The target is the chaperone NapD from Simiduia.

Target sequence: MATSRIEPAHHIASLVIQFKAEHRTALHHFIDNFTGAEIGVEENSKMVILITSESQQTIVDFIDQVQLRTGVLSANLVYHFSEAETSTQGAQHETA

Starting minibinder sequence: DEEKKEEIWELIAAIKPLIAIAKRKVRRKAKNPEKRKKWAKKINKIQKQLRKIMKIFLNGDEEDLEELIELLKELIELLQELLAA

Modelled complex:
């Protein structure tokens, strides 16, 4: 019945977040505890976040949650790459 | 120029995922060990160049923000060429 192999979906997104300096530590704890999220670069109360996940919902959840945090002034999605779940018969998603 | 600084942040934010995609492609599609090593070296050189550009930008060297923008766009082109191969 199941002769195909499933390659999981792959999603990569990046955001630029601007935040109030006094909330930096709380924001860092939030990001450090969010699976798949990492800080790529940070300076002057701005940061680039990279999110990698097998689920698009994880990226949506991160954006929704971080935008509502106290001290986050803006969180703008800059780049989103997605590659759908594939089977052994399926064509792979090309690069974005 | 605040507009140019914003563009630089956006370019950096675009390059980071492109590097991740390129690394993933090397692991998935480059079966030849020597070819994989060559691609990895190219990606590492791009990452090093990005760090140098970010250091100049973040240290407040504002003499030529347009030059930094052009250098960052060149890195994107290199990554896109790698991804197209």
């Amino acid at each position: 019945m199941a002769t195909s192999r499933i390659e999981p979906a792959h999603h990569i997104a990046s955001l630029v977040i601007q935040f109030k300096a006094e909330h930096r530590t709380a924001l860092h704890h939030f990001i450090d505890n969010f699976t798949g999220a990492e800080i790529g670069v940070e300076e002057n109360s701005k940061m680039v976040i990279l999110i990698t996940s097998e689920s698009q919902q994880t990226i949506v959840d991160f954006i929704d949650q971080v935008q509502l945090r106290t001290g986050v002034l803006s969180a703008n999605l800059v780049y989103h790459f997605s590659e759908a779940e594939t089977s052994t018969q399926g064509a792979q998603h090309e690069t974005a | 120029d605040e507009e140019k600084k914003e563009e630089i942040w956006e370019l950096i934010a675009a390059i980071k995922p492109l590097i991740a995609i390129a690394k993933r492609k090397v692991r998935r599609k480059a079966k030849n060990p020597e070819k994989r090593k060559k691609w990895a070296k190219k990606i590492n050189k791009i990452q090093k160049q990005l760090r140098k550009i970010m250091k100049i930008f973040l240290n407040g060297d504002e003499e030529d923000l347009e030059e930094l923008i052009e250098l960052l766009k060149e890195l994107i082109e290199l990554l896109q060429e790698l991804l197209a191969a």

Nothing here has been measured: all structures and all effects on binding are a model's predictions.

## Variant 1: E10->F

The sequence containing E10->F is predicted to bind about as tightly as the starting design. In the binder's first helix, E10 only grazes target V78, whereas phenylalanine rests against it. Elsewhere, binder K16 loses its hydrogen bond to the backbone of target G40. The added hydrophobic contact brings no net gain, and the starting design stays.

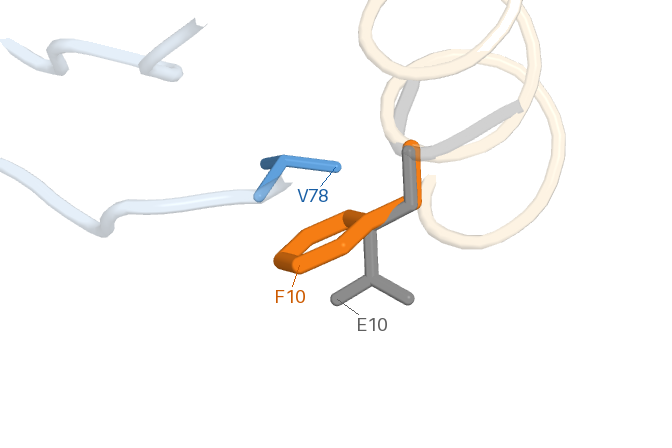
E10->F beside target V78, with the old side chain in gray, the new one in orange and target residues in blue. Here and below, any dashes link polar atoms that lie close in one sampled model; the text follows the consensus of the predictions, so the two can differ.

## Variant 2: W9->F + R24->K

This variant is predicted to be a far worse binder than the starting design. Both swaps are in the first helix, where W9 lies against target K46, M47 and V48, and R24 hydrogen-bonds to target H10 and forms a salt bridge with E83. The model cannot place the variant reliably. A smaller ring and the loss of arginine's guanidinium group could each contribute.

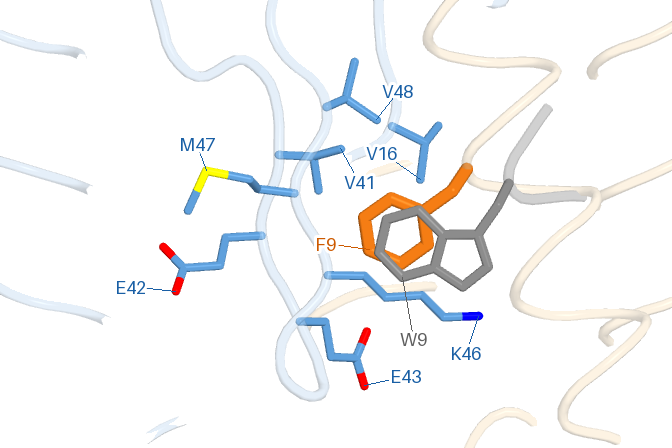
W9->F with nearby target residues, including K46, M47 and V48.

## Variant 3: R24->Q

R24->Q greatly weakens predicted binding. Glutamine loses the contacts with target H10 and E83 and only brushes I12. Binder W9 also leaves target M47, and binder I21 leaves target Y79. A shorter, neutral side chain apparently cannot replace arginine's reach and charge, and the effect spreads along the helix.

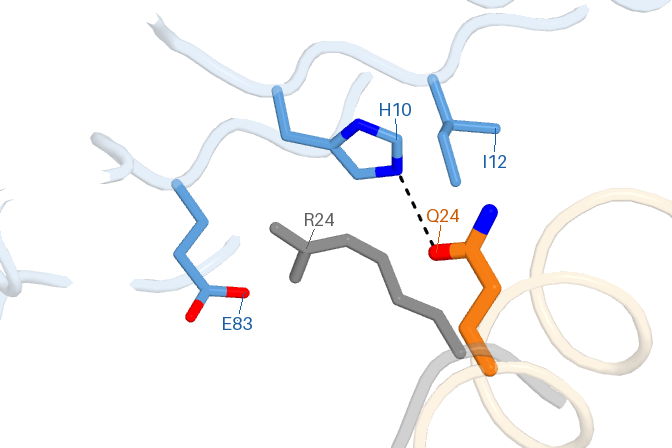
R24->Q with target H10, I12 and E83.

## Variant 4: A13->S + K29->E

Modelled engagement of the target falls sharply with A13->S + K29->E, and no dependable binding position emerges. Binder A13 sits against target V48 and V78 and makes a backbone hydrogen bond to S14, while binder K29 has no lasting contact. A hydroxyl between two valines may be unfavorable, though the charge reversal at 29 could also matter.

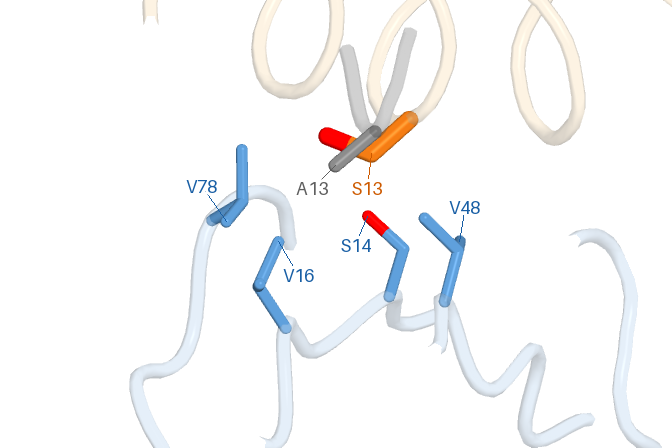
A13->S with target S14, V16, V48 and V78.

## Variant 5: R28->P

The predicted interaction suffers with R28->P. Binder R28 forms a salt bridge with target E83, whereas proline holds no contact, and binder K16 loses its hydrogen bond to target G40. The missing charge is a likely cause, and proline may also disturb the first helix.

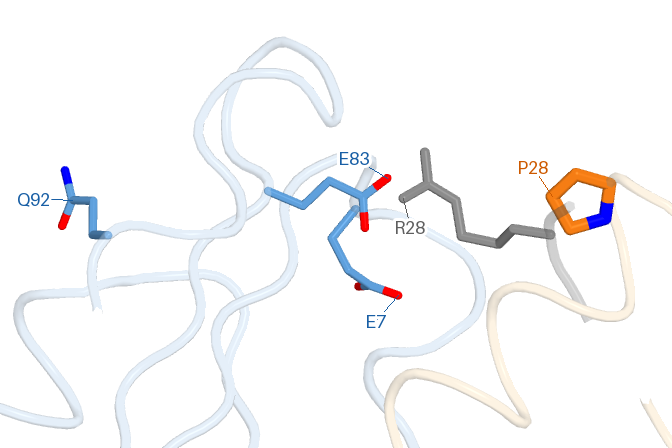
R28->P with target E7, E83 and Q92.

## Variant 6: P17->L + I21->M

The sequence containing P17->L + I21->M is predicted to bind more loosely. Binder P17 fits against target S14, L50 and Y79; leucine gains target I12 and A13 but gives up L50. At binder position 21, methionine keeps target F81 but loses Y79. Binder W9 and L18 also lose target M47 and Y79, respectively. The helix seems to sit differently, though neither swap can be singled out.

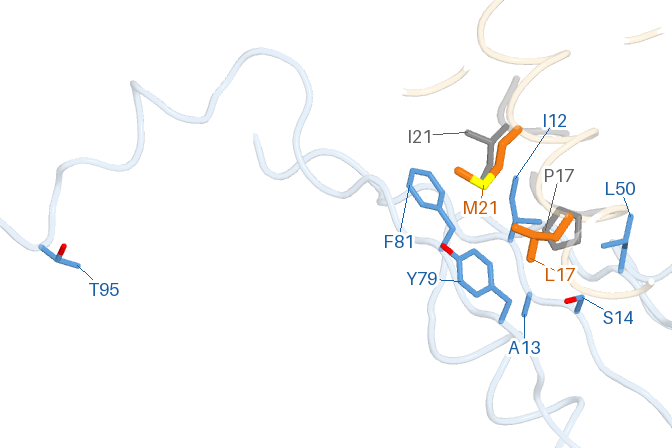
P17->L + I21->M with target residues including I12, S14, L50, Y79 and F81.

## Variant 7: P33->E

The P33->E variant is expected to bind about as well as the starting design. Neither side chain at this position in the binder's second helix holds a contact with the target. Binder K16 again loses its hydrogen bond to target G40, which suggests that this bond contributes little.

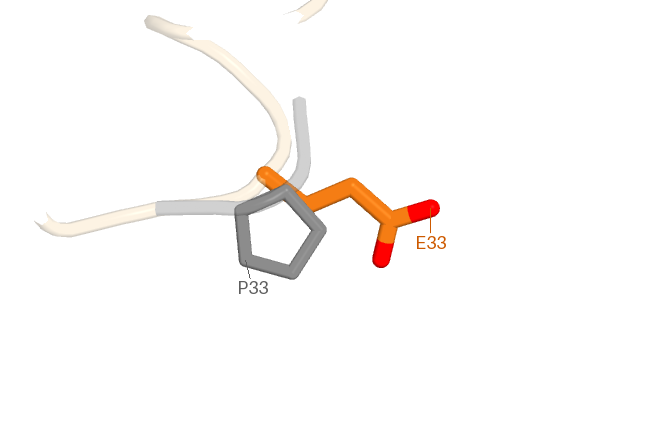
P33->E, with no target residue close enough to be drawn.

## Variant 8: I21->A

I21->A has little effect on predicted binding. Alanine keeps target F81 but loses Y79, binder A20 comes up against target I12, and binder K16 loses its bond to target G40. Position 21 appears not to need bulk, perhaps because the neighboring contact compensates. The starting design remains the best so far.

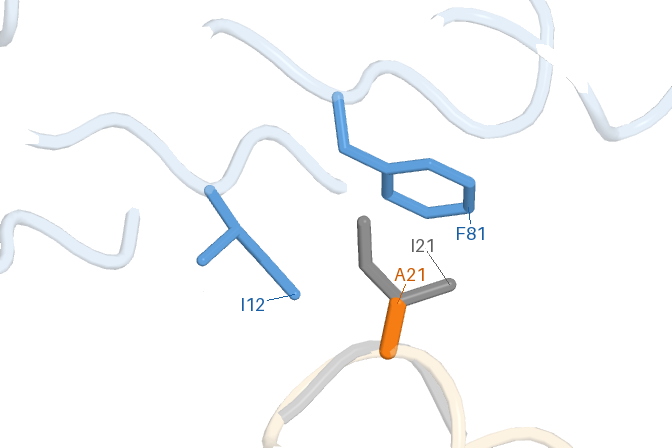
I21->A with target I12 and F81, the old binder laid onto the new pose.

## Variant 9: L18->M

Modelled engagement of the target strengthens with L18->M. Both side chains lie against target Y79, while binder K16 trades its hydrogen bond to target G40 for contact with V41. The contacts do not clearly explain the gain, but flexible, sulfur-containing methionine may fit the aromatic ring better. This becomes the best design so far, and M18 is carried forward.

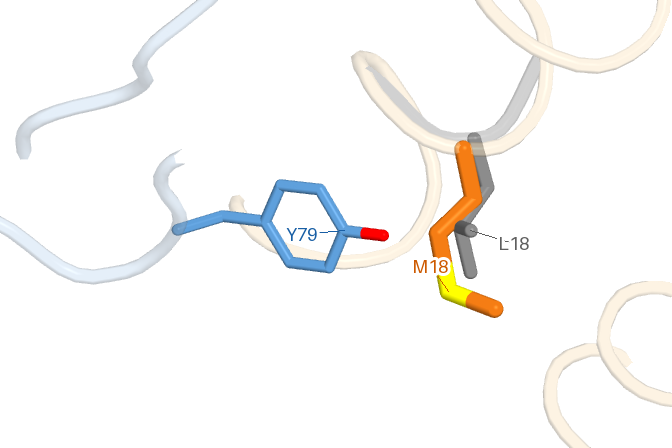
L18->M beside target Y79.

## Variant 10: R28->F

The predicted interaction suffers with R28->F. In the best design so far, binder R28 forms salt bridges with target E7 and E83. Phenylalanine finds no lasting partner, and a new contact between binder W9 and target V41 does not make up the loss. Since phenylalanine is compatible with a helix, the missing charge is the likelier cause.

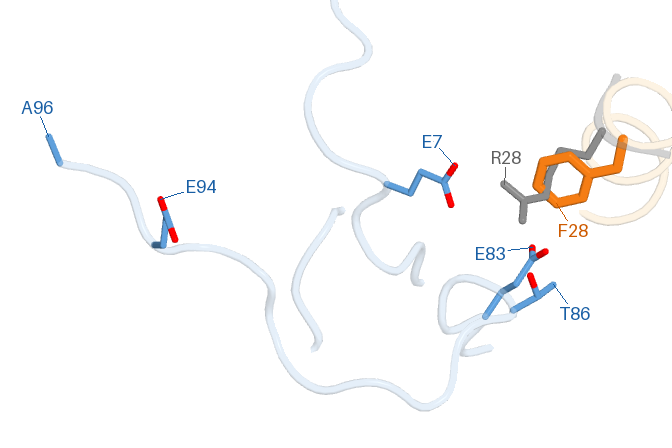
R28->F with nearby target residues, including E7 and E83.

## Variant 11: W9->Y

The sequence containing W9->Y is predicted to bind far more loosely. Binder W9 spans target E43, K46, M47 and V48, but with tyrosine the model finds no reliable complex. This single swap suggests that being aromatic is not enough, and that the patch needs tryptophan's broad double ring.

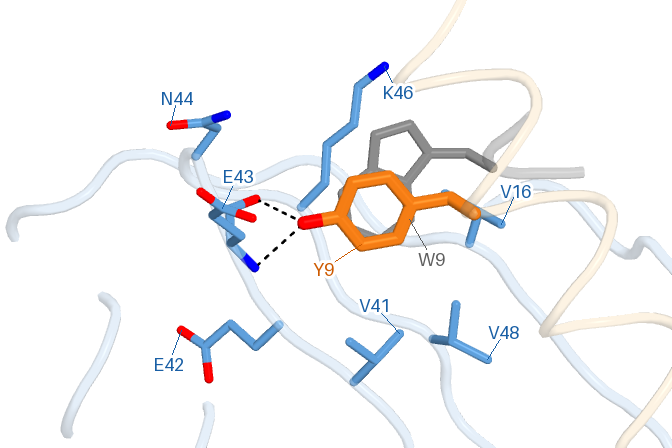
W9->Y with nearby target residues, including E43, K46 and V48.

## Variant 12: P17->V + R24->H

This variant is predicted to be a far worse binder than the best design so far. Like leucine, valine at binder position 17 gains target I12 and A13 and loses L50. Histidine at 24 still touches target H10, but its link to E83 is a hydrogen bond instead of a salt bridge. Binder A20 gains target I12, and binder I21 loses target Y79. The lost charge fits the R24->Q result, although valine may share the responsibility.

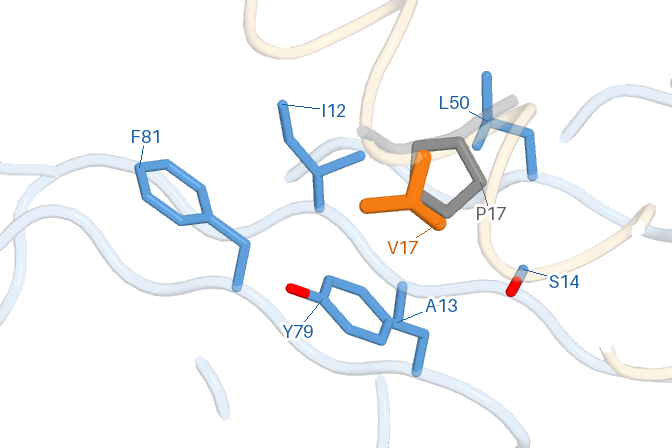
P17->V with target residues including I12, S14, L50 and Y79.

## Variant 13: R27->V + L58->Y

R27->V + L58->Y greatly weakens predicted binding. Binder position 27 has no lasting target contact before or after. In the second helix, L58 touches target E43, and tyrosine extends to V41 as well. The contacts do not explain the drop; valine's poor helix propensity, the lost positive charge and the tyrosine hydroxyl are all possible causes.

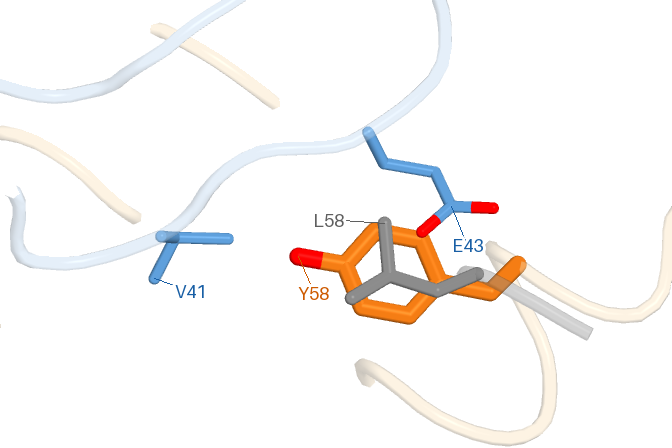
L58->Y with target V41 and E43.

## Variant 14: K16->I

Modelled engagement of the target is about unchanged with K16->I. Binder K16 lies along target G40, V41 and L50; isoleucine exchanges V41 for V48, and binder E6 gains a salt bridge with target K46. Lysine probably serves here mainly through its hydrocarbon stem, which isoleucine can replace. K16 is retained.

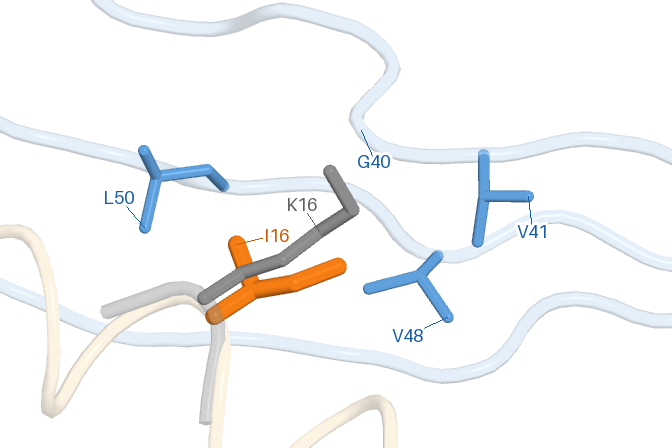
K16->I with target G40, V41, V48 and L50.

## Variant 15: R28->H

The predicted interaction suffers with R28->H. The binder's salt bridges to target E7 and E83 disappear, with nothing in their place. Histidine is shorter and mostly uncharged, so this agrees with proline and phenylalanine in pointing to a need for a long, positive side chain.

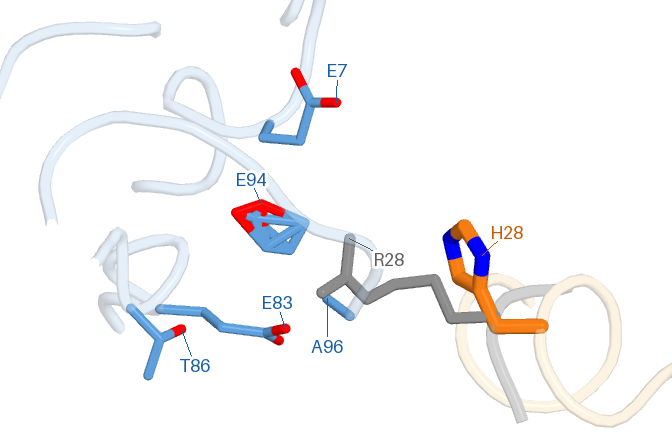
R28->H with nearby target residues, including E7 and E83.

## Variant 16: A13->I + L58->N

The sequence containing A13->I + L58->N is predicted to bind far more loosely, and its position on the target is uncertain. Isoleucine may be too large for the space that binder A13 occupies against target V48 and V78. Asparagine removes the leucine that rested on target E43. The two effects cannot be separated.

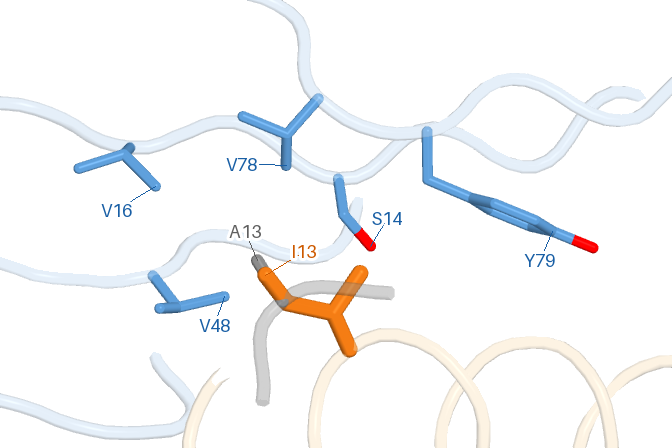
A13->I with target residues including S14, V48 and V78.

## Variant 17: A20->R + L58->F

This variant is predicted to be a better binder than the best design so far. Binder A20 only skims target I12, whereas arginine lies against it and forms a salt bridge with target E38. Phenylalanine at binder position 58 keeps target E43 and adds V41. Either swap could help, although tyrosine reached the same residues in a variant predicted to be much weaker. Both are carried forward with M18 in the new best design so far.

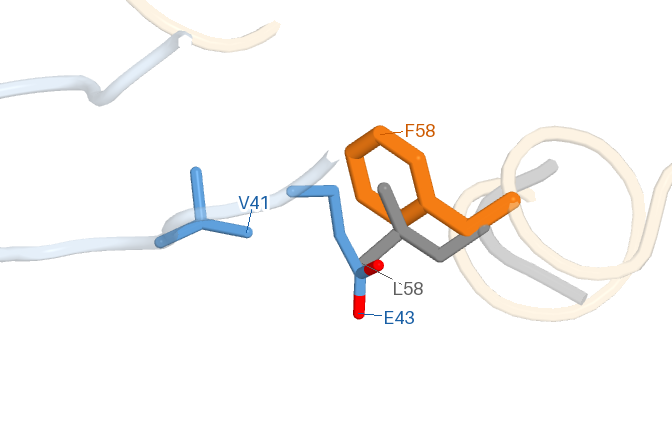
L58->F with target V41 and E43.

## Variant 18: P17->G + K29->R

P17->G + K29->R weakens predicted binding. Glycine loses binder P17's contacts with target S14 and Y79 and only grazes I12 and L50, while binder R20 picks up target L50. Binder position 29 stays out of contact. Removing the proline ring probably leaves a gap and loosens the helix, though that swap is not tested alone.

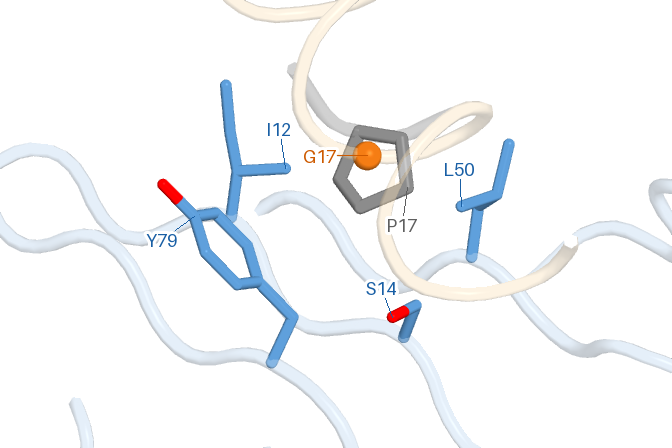
P17->G with target I12, S14, L50 and Y79.

## Variant 19: D64->K

Modelled engagement of the target is about unchanged with D64->K. This binder loop position holds no target contact with either charge, which probably explains the indifference. The swap is not kept.

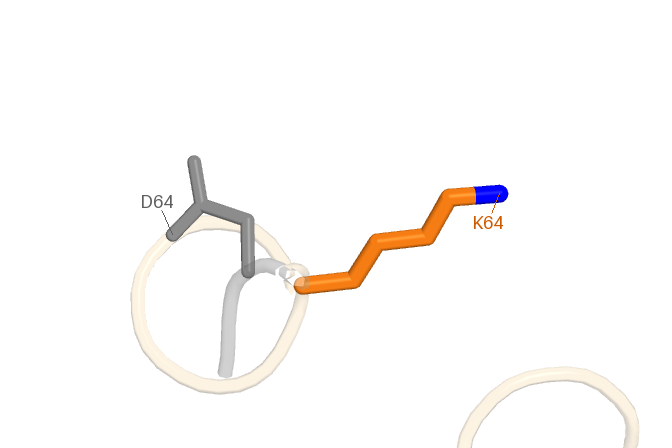
D64->K, with the old binder laid onto the new pose and no target residue close enough to be drawn.

## The final design and what the predictions favor

The best design overall is variant 17, carrying L18->M + A20->R + L58->F. It is predicted to bind far better than the starting design, with a confidently modelled interface.

Final sequence: DEEKKEEIWELIAAIKPMIRIAKRKVRRKAKNPEKRKKWAKKINKIQKQLRKIMKIFFNGDEEDLEELIELLKELIELLQELLAA

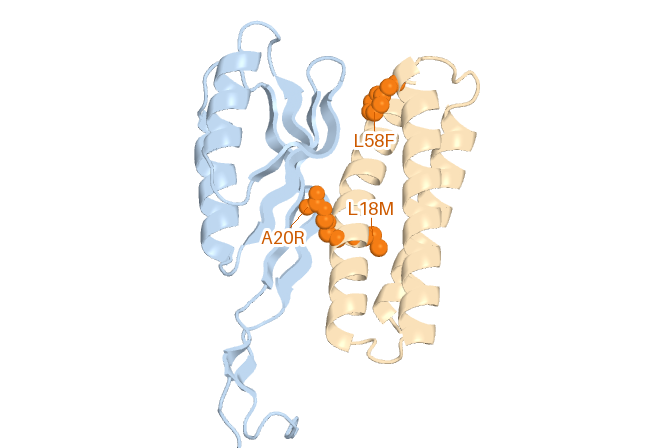
The whole final complex, with the target in pale blue, the binder in pale orange and side chains that differ from the start as orange spheres.

The predictions favor a helix laid across NapD's strands, with hydrophobic contacts along one stretch and arginines facing the target's glutamates. Single swaps give the firmest support to binder W9 over target E43, K46, M47 and V48, to binder R24 at target H10 and E83, and to binder R28, which pairs with target E7 in the final design. They also favor methionine over leucine at binder position 18, against target Y79.

Paired swaps suggest, less firmly, keeping the small binder A13 against target V48 and V78, and the compact binder P17 against target S14, L50 and Y79. Binder R20, reaching target I12 and E38, and binder F58, covering target V41 and E43, are favored as a pair. Binder positions 10, 16, 21, 33 and 64 each tolerate the substitution tried alone there.

The predictions argue against shrinking the ring at binder position 9, removing the positive charge at 24 or 28, or replacing A13 or P17 without testing that swap by itself.